Mutational analysis of a minibinder against UPF0251 protein MSIBF_03645

The target was UPF0251 protein MSIBF_03645, from unclassified Candidatus Altiarchaeales.

Target sequence: MAKGTPHLRRISNIPPSDRFTPAGMSMTGMGTVKLKLEELESMRLVDLAGMTQEAAAREVGVSRRTLWKDLKSARRKVADALCFGKTLEIRGGKYEVGG

Starting binder sequence: SKEGIALLRRIFENAAVFQPFFLARFAANPELFKKFLKVNALEAKKEEEEEEEEEEEEEEEEEDEVFRLMLEMSDDFDAIWDEFMALVKKLQ

The two are predicted to dock like this:
Amino acid sequence: MAKGTPHLRRISNIPPSDRFTPAGMSMTGMGTVKLKLEELESMRLVDLAGMTQEAAAREVGVSRRTLWKDLKSARRKVADALCFGKTLEIRGGKYEVGG
Amino acid sequence: SKEGIALLRRIFENAAVFQPFFLARFAANPELFKKFLKVNALEAKKEEEEEEEEEEEEEEEEEDEVFRLMLEMSDDFDAIWDEFMALVKKLQ
Repeated sequence: MAKGTPHLRRISNIPPSDRFTPAGMSMTGMGTVKLKLEELESMRLVDLAGMTQEAAAREVGVSRRTLWKDLKSARRKVADALCFGKTLEIRGGKYEVGG
Repeated sequence: SKEGIALLRRIFENAAVFQPFFLARFAANPELFKKFLKVNALEAKKEEEEEEEEEEEEEEEEEDEVFRLMLEMSDDFDAIWDEFMALVKKLQ
């Protein structure tokens, strides 16, 4: 068990990891798109894990309509950032602590 | 959530490839592009103006103009999105 410099400097050297700027298009004047954690989670369940929207809604504990809104919003925000060179920032949203 | 972040990183590291992909599809469907732009503008304004005080009013969304527009565009946009995701997954 190594101590001292386990992963270099702990907090002082690790920048925030929740911002995504489109590569090759540094248009800071185009703005920022804020992606909520629940929006990202809906994409993970449906687009990555391949769940149906009904199953994903059950997993999260929301109505199918709410899950649908989160999913459409997430997809639209990603496309918006890609089309117009915007920075995508993952920011807090509303969630319940399950564990 | 790590998996979602990894997906976003892969997408945005290749943005120069994916931007023309989306723009070509929107050029082929101008009505979809118009709706996409309108929703983007309405949601950006909504988030700036209502975030300060309207946390509780999200329950009346069934007649929301944004919701209706998203529903109207969803078939065409989802088809583009599915094609996009197939390309993203090929980048493994």

All structures and binding outcomes below were computational predictions, not measurements.

Step 1 introduced A16P and S74E; relative to the starting design, predicted binding improved. In binder helix 3, S74 had only grazed target W68 and K72, whereas the longer, acidic E74 packed against both, hydrogen-bonding to the tryptophan and forming a salt bridge with the lysine. Binder P16 settled against target A23, while binder E43 lost its salt bridge to target R76. Either mutation could have contributed, and both entered the incumbent.

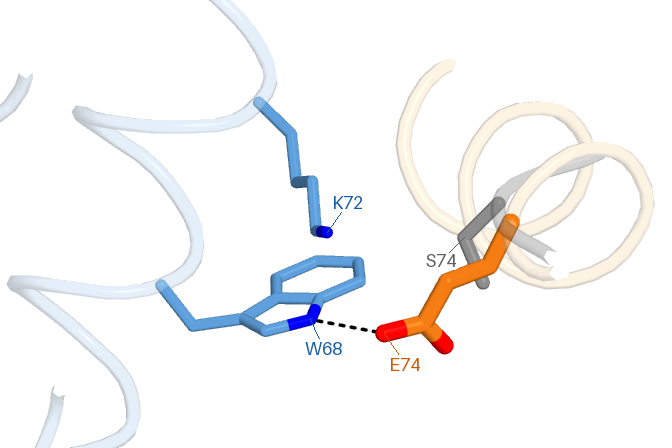
S74E beside target W68 and K72, with the old side chain gray, the new one orange and target residues blue. Each close-up shows one of several predicted models, with close polar atoms joined by dashes; the description keeps to bonds found in a majority of the models.

In step 2, when the binder carried F12R, A15Y and M85I, its predicted affinity fell. Binder F12, in helix 1, had occupied a largely nonpolar patch; arginine kept target F20 and T21 but lost P22, A81, L82, L88 and a backbone hydrogen bond to A23. This loss probably outweighed the broader contacts of binder Y15. Binder I85 still met target D47.

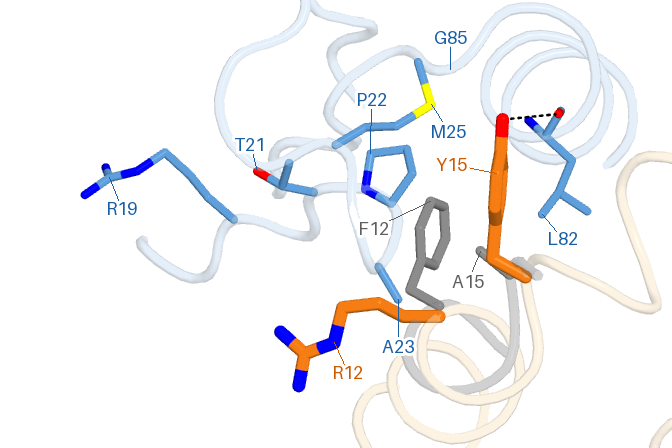
F12R and A15Y near target T21, P22, M25 and L82.

Engineered into the incumbent at step 3, A15G and F67Y loosened modeled binding. Binder Y67 retained the packing against target R65, W68 and K69, but G15 only skimmed target P22, where alanine had rested. Glycine's missing methyl group and poor helix propensity offered a plausible explanation.

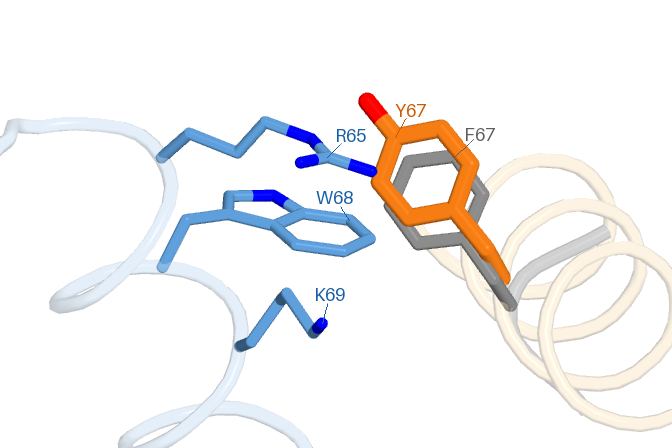
F67Y beside target R65, W68 and K69.

Step 4, combining F18Y, E60N and E74R, was a predicted loss for binding. Binder positions 18 and 60 had little or no target contact before or after. R74 gave up the hydrogen bond to target W68 and the salt bridge to K72, suggesting that positive charge was unsuited to this lysine's neighborhood.

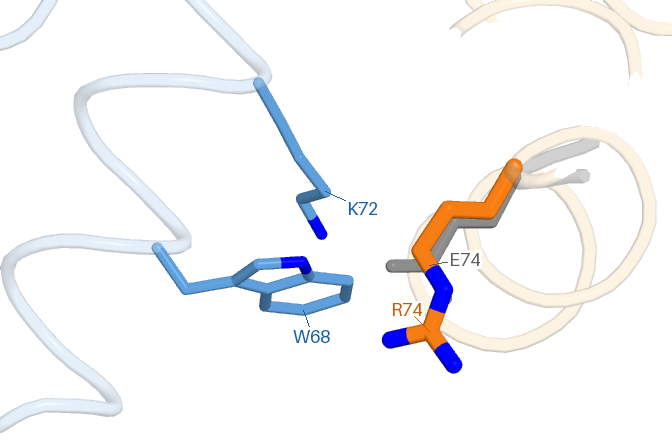
E74R beside target W68 and K72.

In step 5, the modeled grip of the F12W, E43H and D78E variant loosened. Binder E78 kept the salt bridges to target K72 and R75, and binder H43 hydrogen-bonded to target R76. The bulkier W12 reached target V78 but lost P22 and the backbone bond to A23, so it may have fitted the patch less well.

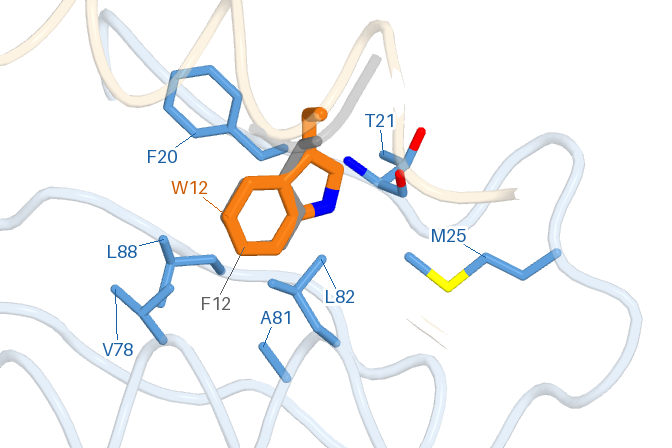
F12W among target F20, T21, V78, A81, L82 and L88.

Step 6 introduced N40L, E47F and F84L; predicted binding deteriorated sharply, and no reliable complex emerged. Binder N40, in helix 2, had hydrogen-bonded to target R76 and D80, which a leucine side chain cannot do. Binder F84 had leaned on target L82, while E47 was peripheral. Their effects could not be separated.

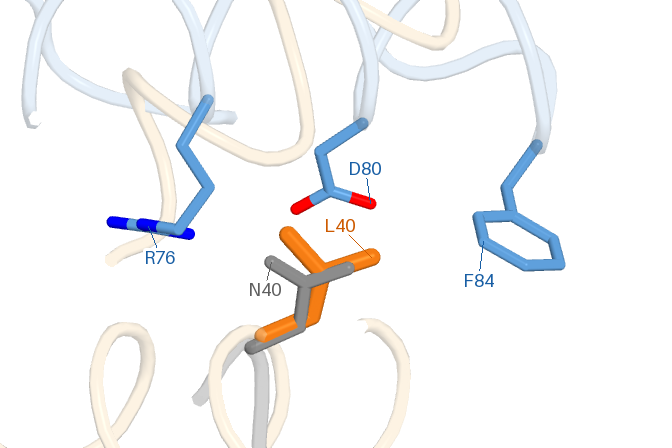
N40L overlaid on the incumbent's pose, near target R76, D80 and F84.

With E13P, E43Q and E74L in step 7, the binder's expected affinity fell. L74 still lay against target W68 and K72 but made neither polar bond, suggesting that packing alone could not replace glutamate. Binder Q43 stayed against target R76, and binder P13, though scarcely in contact, may have strained helix 1.

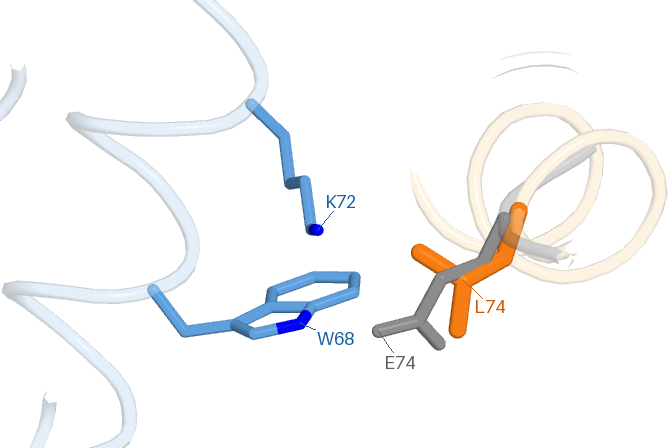
E74L beside target W68 and K72.

Built into the incumbent at step 8, I5R and E43Q weakened predicted binding. Binder R5 kept target F20, reached I90 and formed a salt bridge with D18, whereas binder Q43 withdrew from target R76. These mixed changes did not clearly explain the decline.

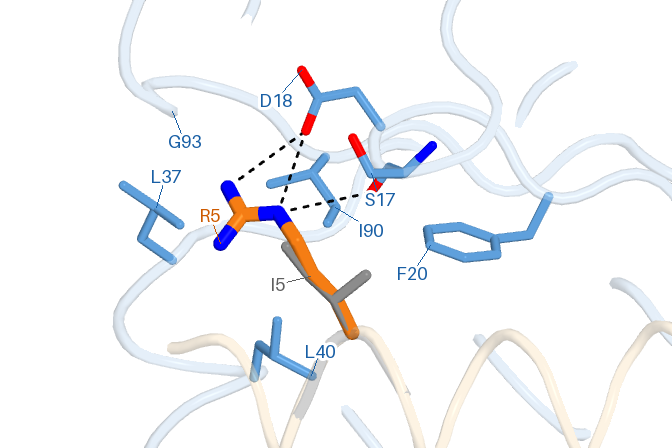
I5R near target D18, F20 and I90.

Step 9, pairing S1G with A15N, was a large predicted loss, leaving the binder's placement uncertain. Binder S1 had been marginal, but A15 had sat against target P22, where a larger, polar asparagine was perhaps hard to accommodate.

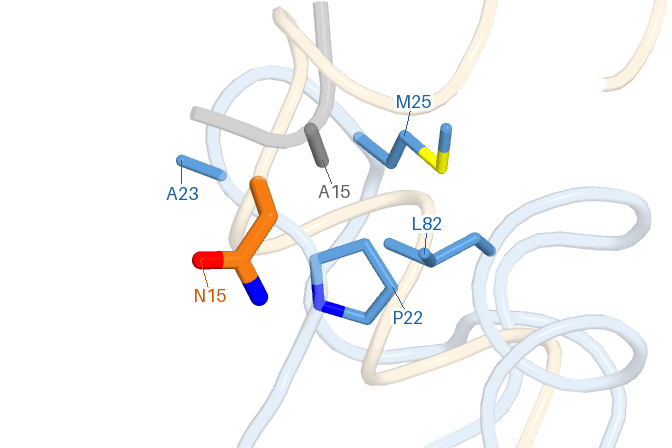
A15N overlaid on the incumbent's pose, near target P22, A23, M25 and L82.

In step 10, the computed grip of the R9M, F18H and F22E variant loosened greatly, with no dependable binding geometry. Of these binder positions, only F22 had been well engaged, against target A79, L82 and C83. Burying a carboxylate on that nonpolar surface was a likely penalty.

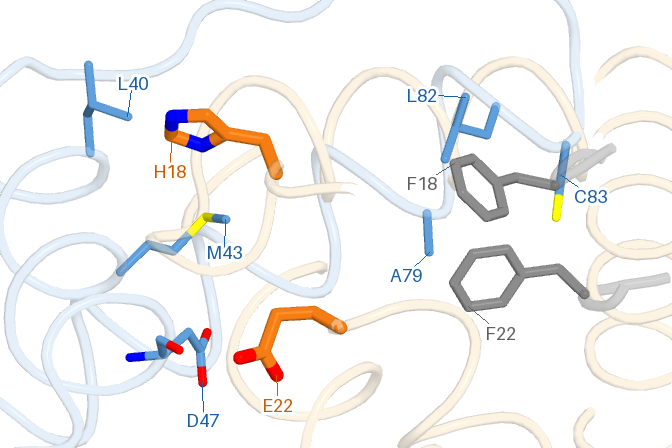
F22E and F18H overlaid on the incumbent's pose, with target A79, L82 and C83.

Step 11 introduced I5F and V39D; predicted binding deteriorated severely, and the complex could not be modeled with confidence. Binder I5 had contacted target F20, and binder V39 target R76. Aspartate might have paired with that arginine, but it also favors helices poorly; the cause remained unresolved.

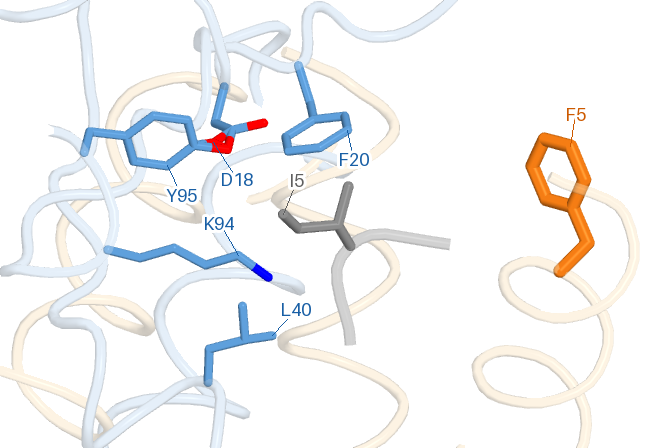
I5F overlaid on the incumbent's pose, near target D18, F20 and L40.

When the binder carried G4A and F67Y in step 12, its predicted affinity held roughly steady, and neither was retained. Binder A4 gained packing against target L40 and R44, while Y67 kept target R65 and W68 but lost K69. The result cast further suspicion on A15G in step 3, although A4 could have masked a cost of tyrosine.

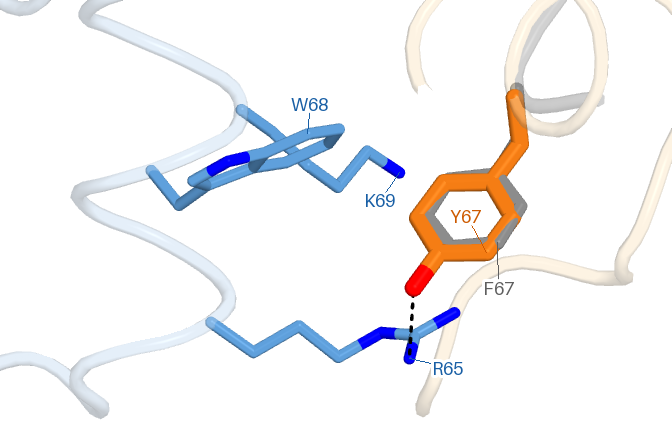
F67Y with target R65, W68 and K69.

Engineered into the incumbent at step 13, F36R and F84S greatly loosened modeled binding and yielded no trustworthy arrangement. Binder F36 had covered target R76, A79 and D80, and binder F84 had met target L82. Exchanging both rings for polar side chains presumably removed important packing.

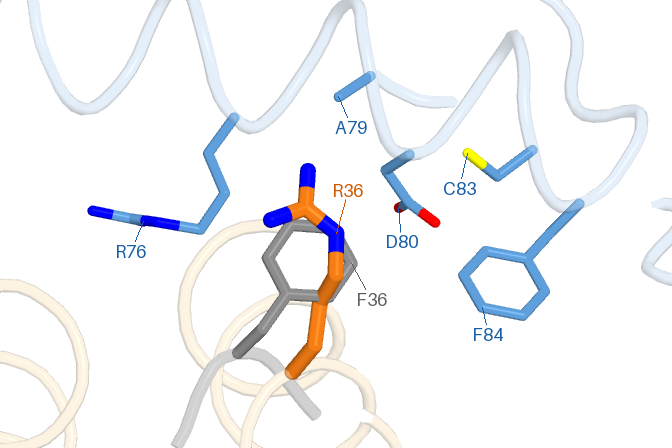
F36R near target R76, A79 and D80.

Step 14, comprising Q19R, V39L and K46L, was a predicted gain for binding, and all three joined the incumbent. Binder R19 kept the packing against target M25, L82 and C83 and the hydrogen bond to the C83 backbone, losing that to L82. Binder L39, like valine, contacted target R76, and L46 made no lasting contact. Elsewhere, binder E43 regained its salt bridge to target R76 and hydrogen-bonded to S73, while binder S1 bonded to target R44. The leucines may have steadied helix 2, but no mutation was tested alone.

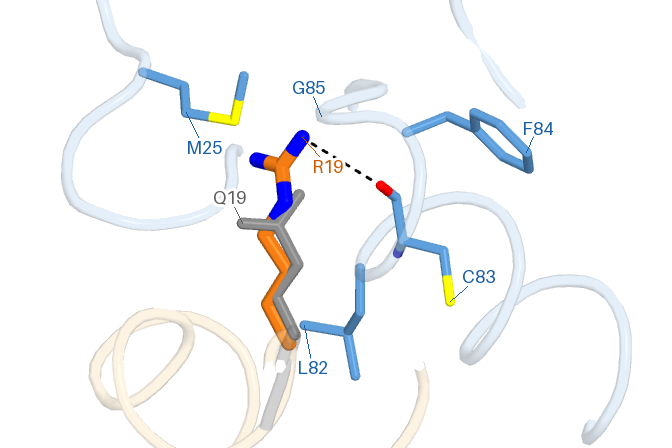
Q19R beside target M25, L82 and C83.

In step 15, the modeled grip of the I5E, R19Q and M85L variant neither tightened nor loosened appreciably, so the incumbent stood. Binder E5 lost its packing and brought like charge near target D18, while Q19 recovered the bond to the target L82 backbone and binder L85 stayed against target D47. Arginine at position 19 thus appeared dispensable, though opposing effects may have canceled.

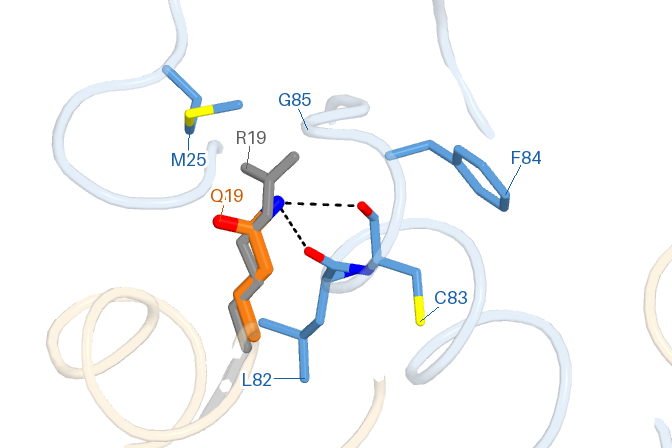
R19Q beside target M25, L82 and C83.

Step 16 introduced N40S and F67V; predicted binding deteriorated steeply, without a credible pose. The shorter side chains may have fallen short of target R76 and D80, previously reached by binder N40, and target R65 and W68, previously covered by binder F67.

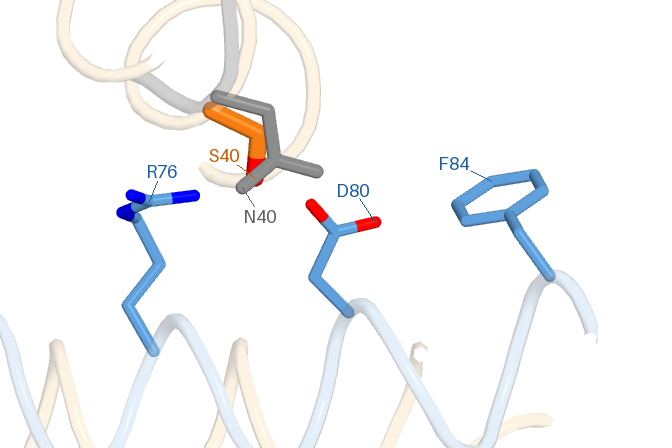
N40S overlaid on the incumbent's pose, near target R76, D80 and F84.

The best design was that of step 14, carrying A16P, Q19R, V39L, K46L and S74E. Its interface was modeled confidently, and its predicted binding far exceeded that of the start.

Final binder sequence: SKEGIALLRRIFENAPVFRPFFLARFAANPELFKKFLKLNALEAKLEEEEEEEEEEEEEEEEEDEVFRLMLEMEDDFDAIWDEFMALVKKLQ

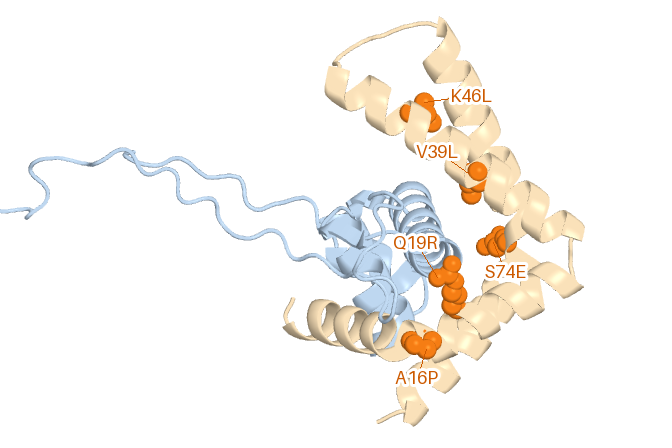
The final complex, with the target pale blue, the binder pale orange and side chains differing from the start as orange spheres.

Overall, the predictions favored nonpolar coverage of the target surface around F20, P22, L82 and C83, supplied by binder F12, F22, F84 and a small A15. Near target R76 and D80, they favored binder F36, an aliphatic residue at 39, a hydrogen-bonding N40 and an acidic E43. Around target W68, K72 and R75, they favored an aromatic ring at binder position 67 and acids at 74 and 78. Binder W81, against target M43, D47, R75 and V78, was never varied. Although mutations always came in groups, the predictions argued against arginine or tryptophan at binder position 12, glycine or asparagine at 15, aspartate at 39, loss of N40 or E74, and small or charged replacements for the interfacial phenylalanines.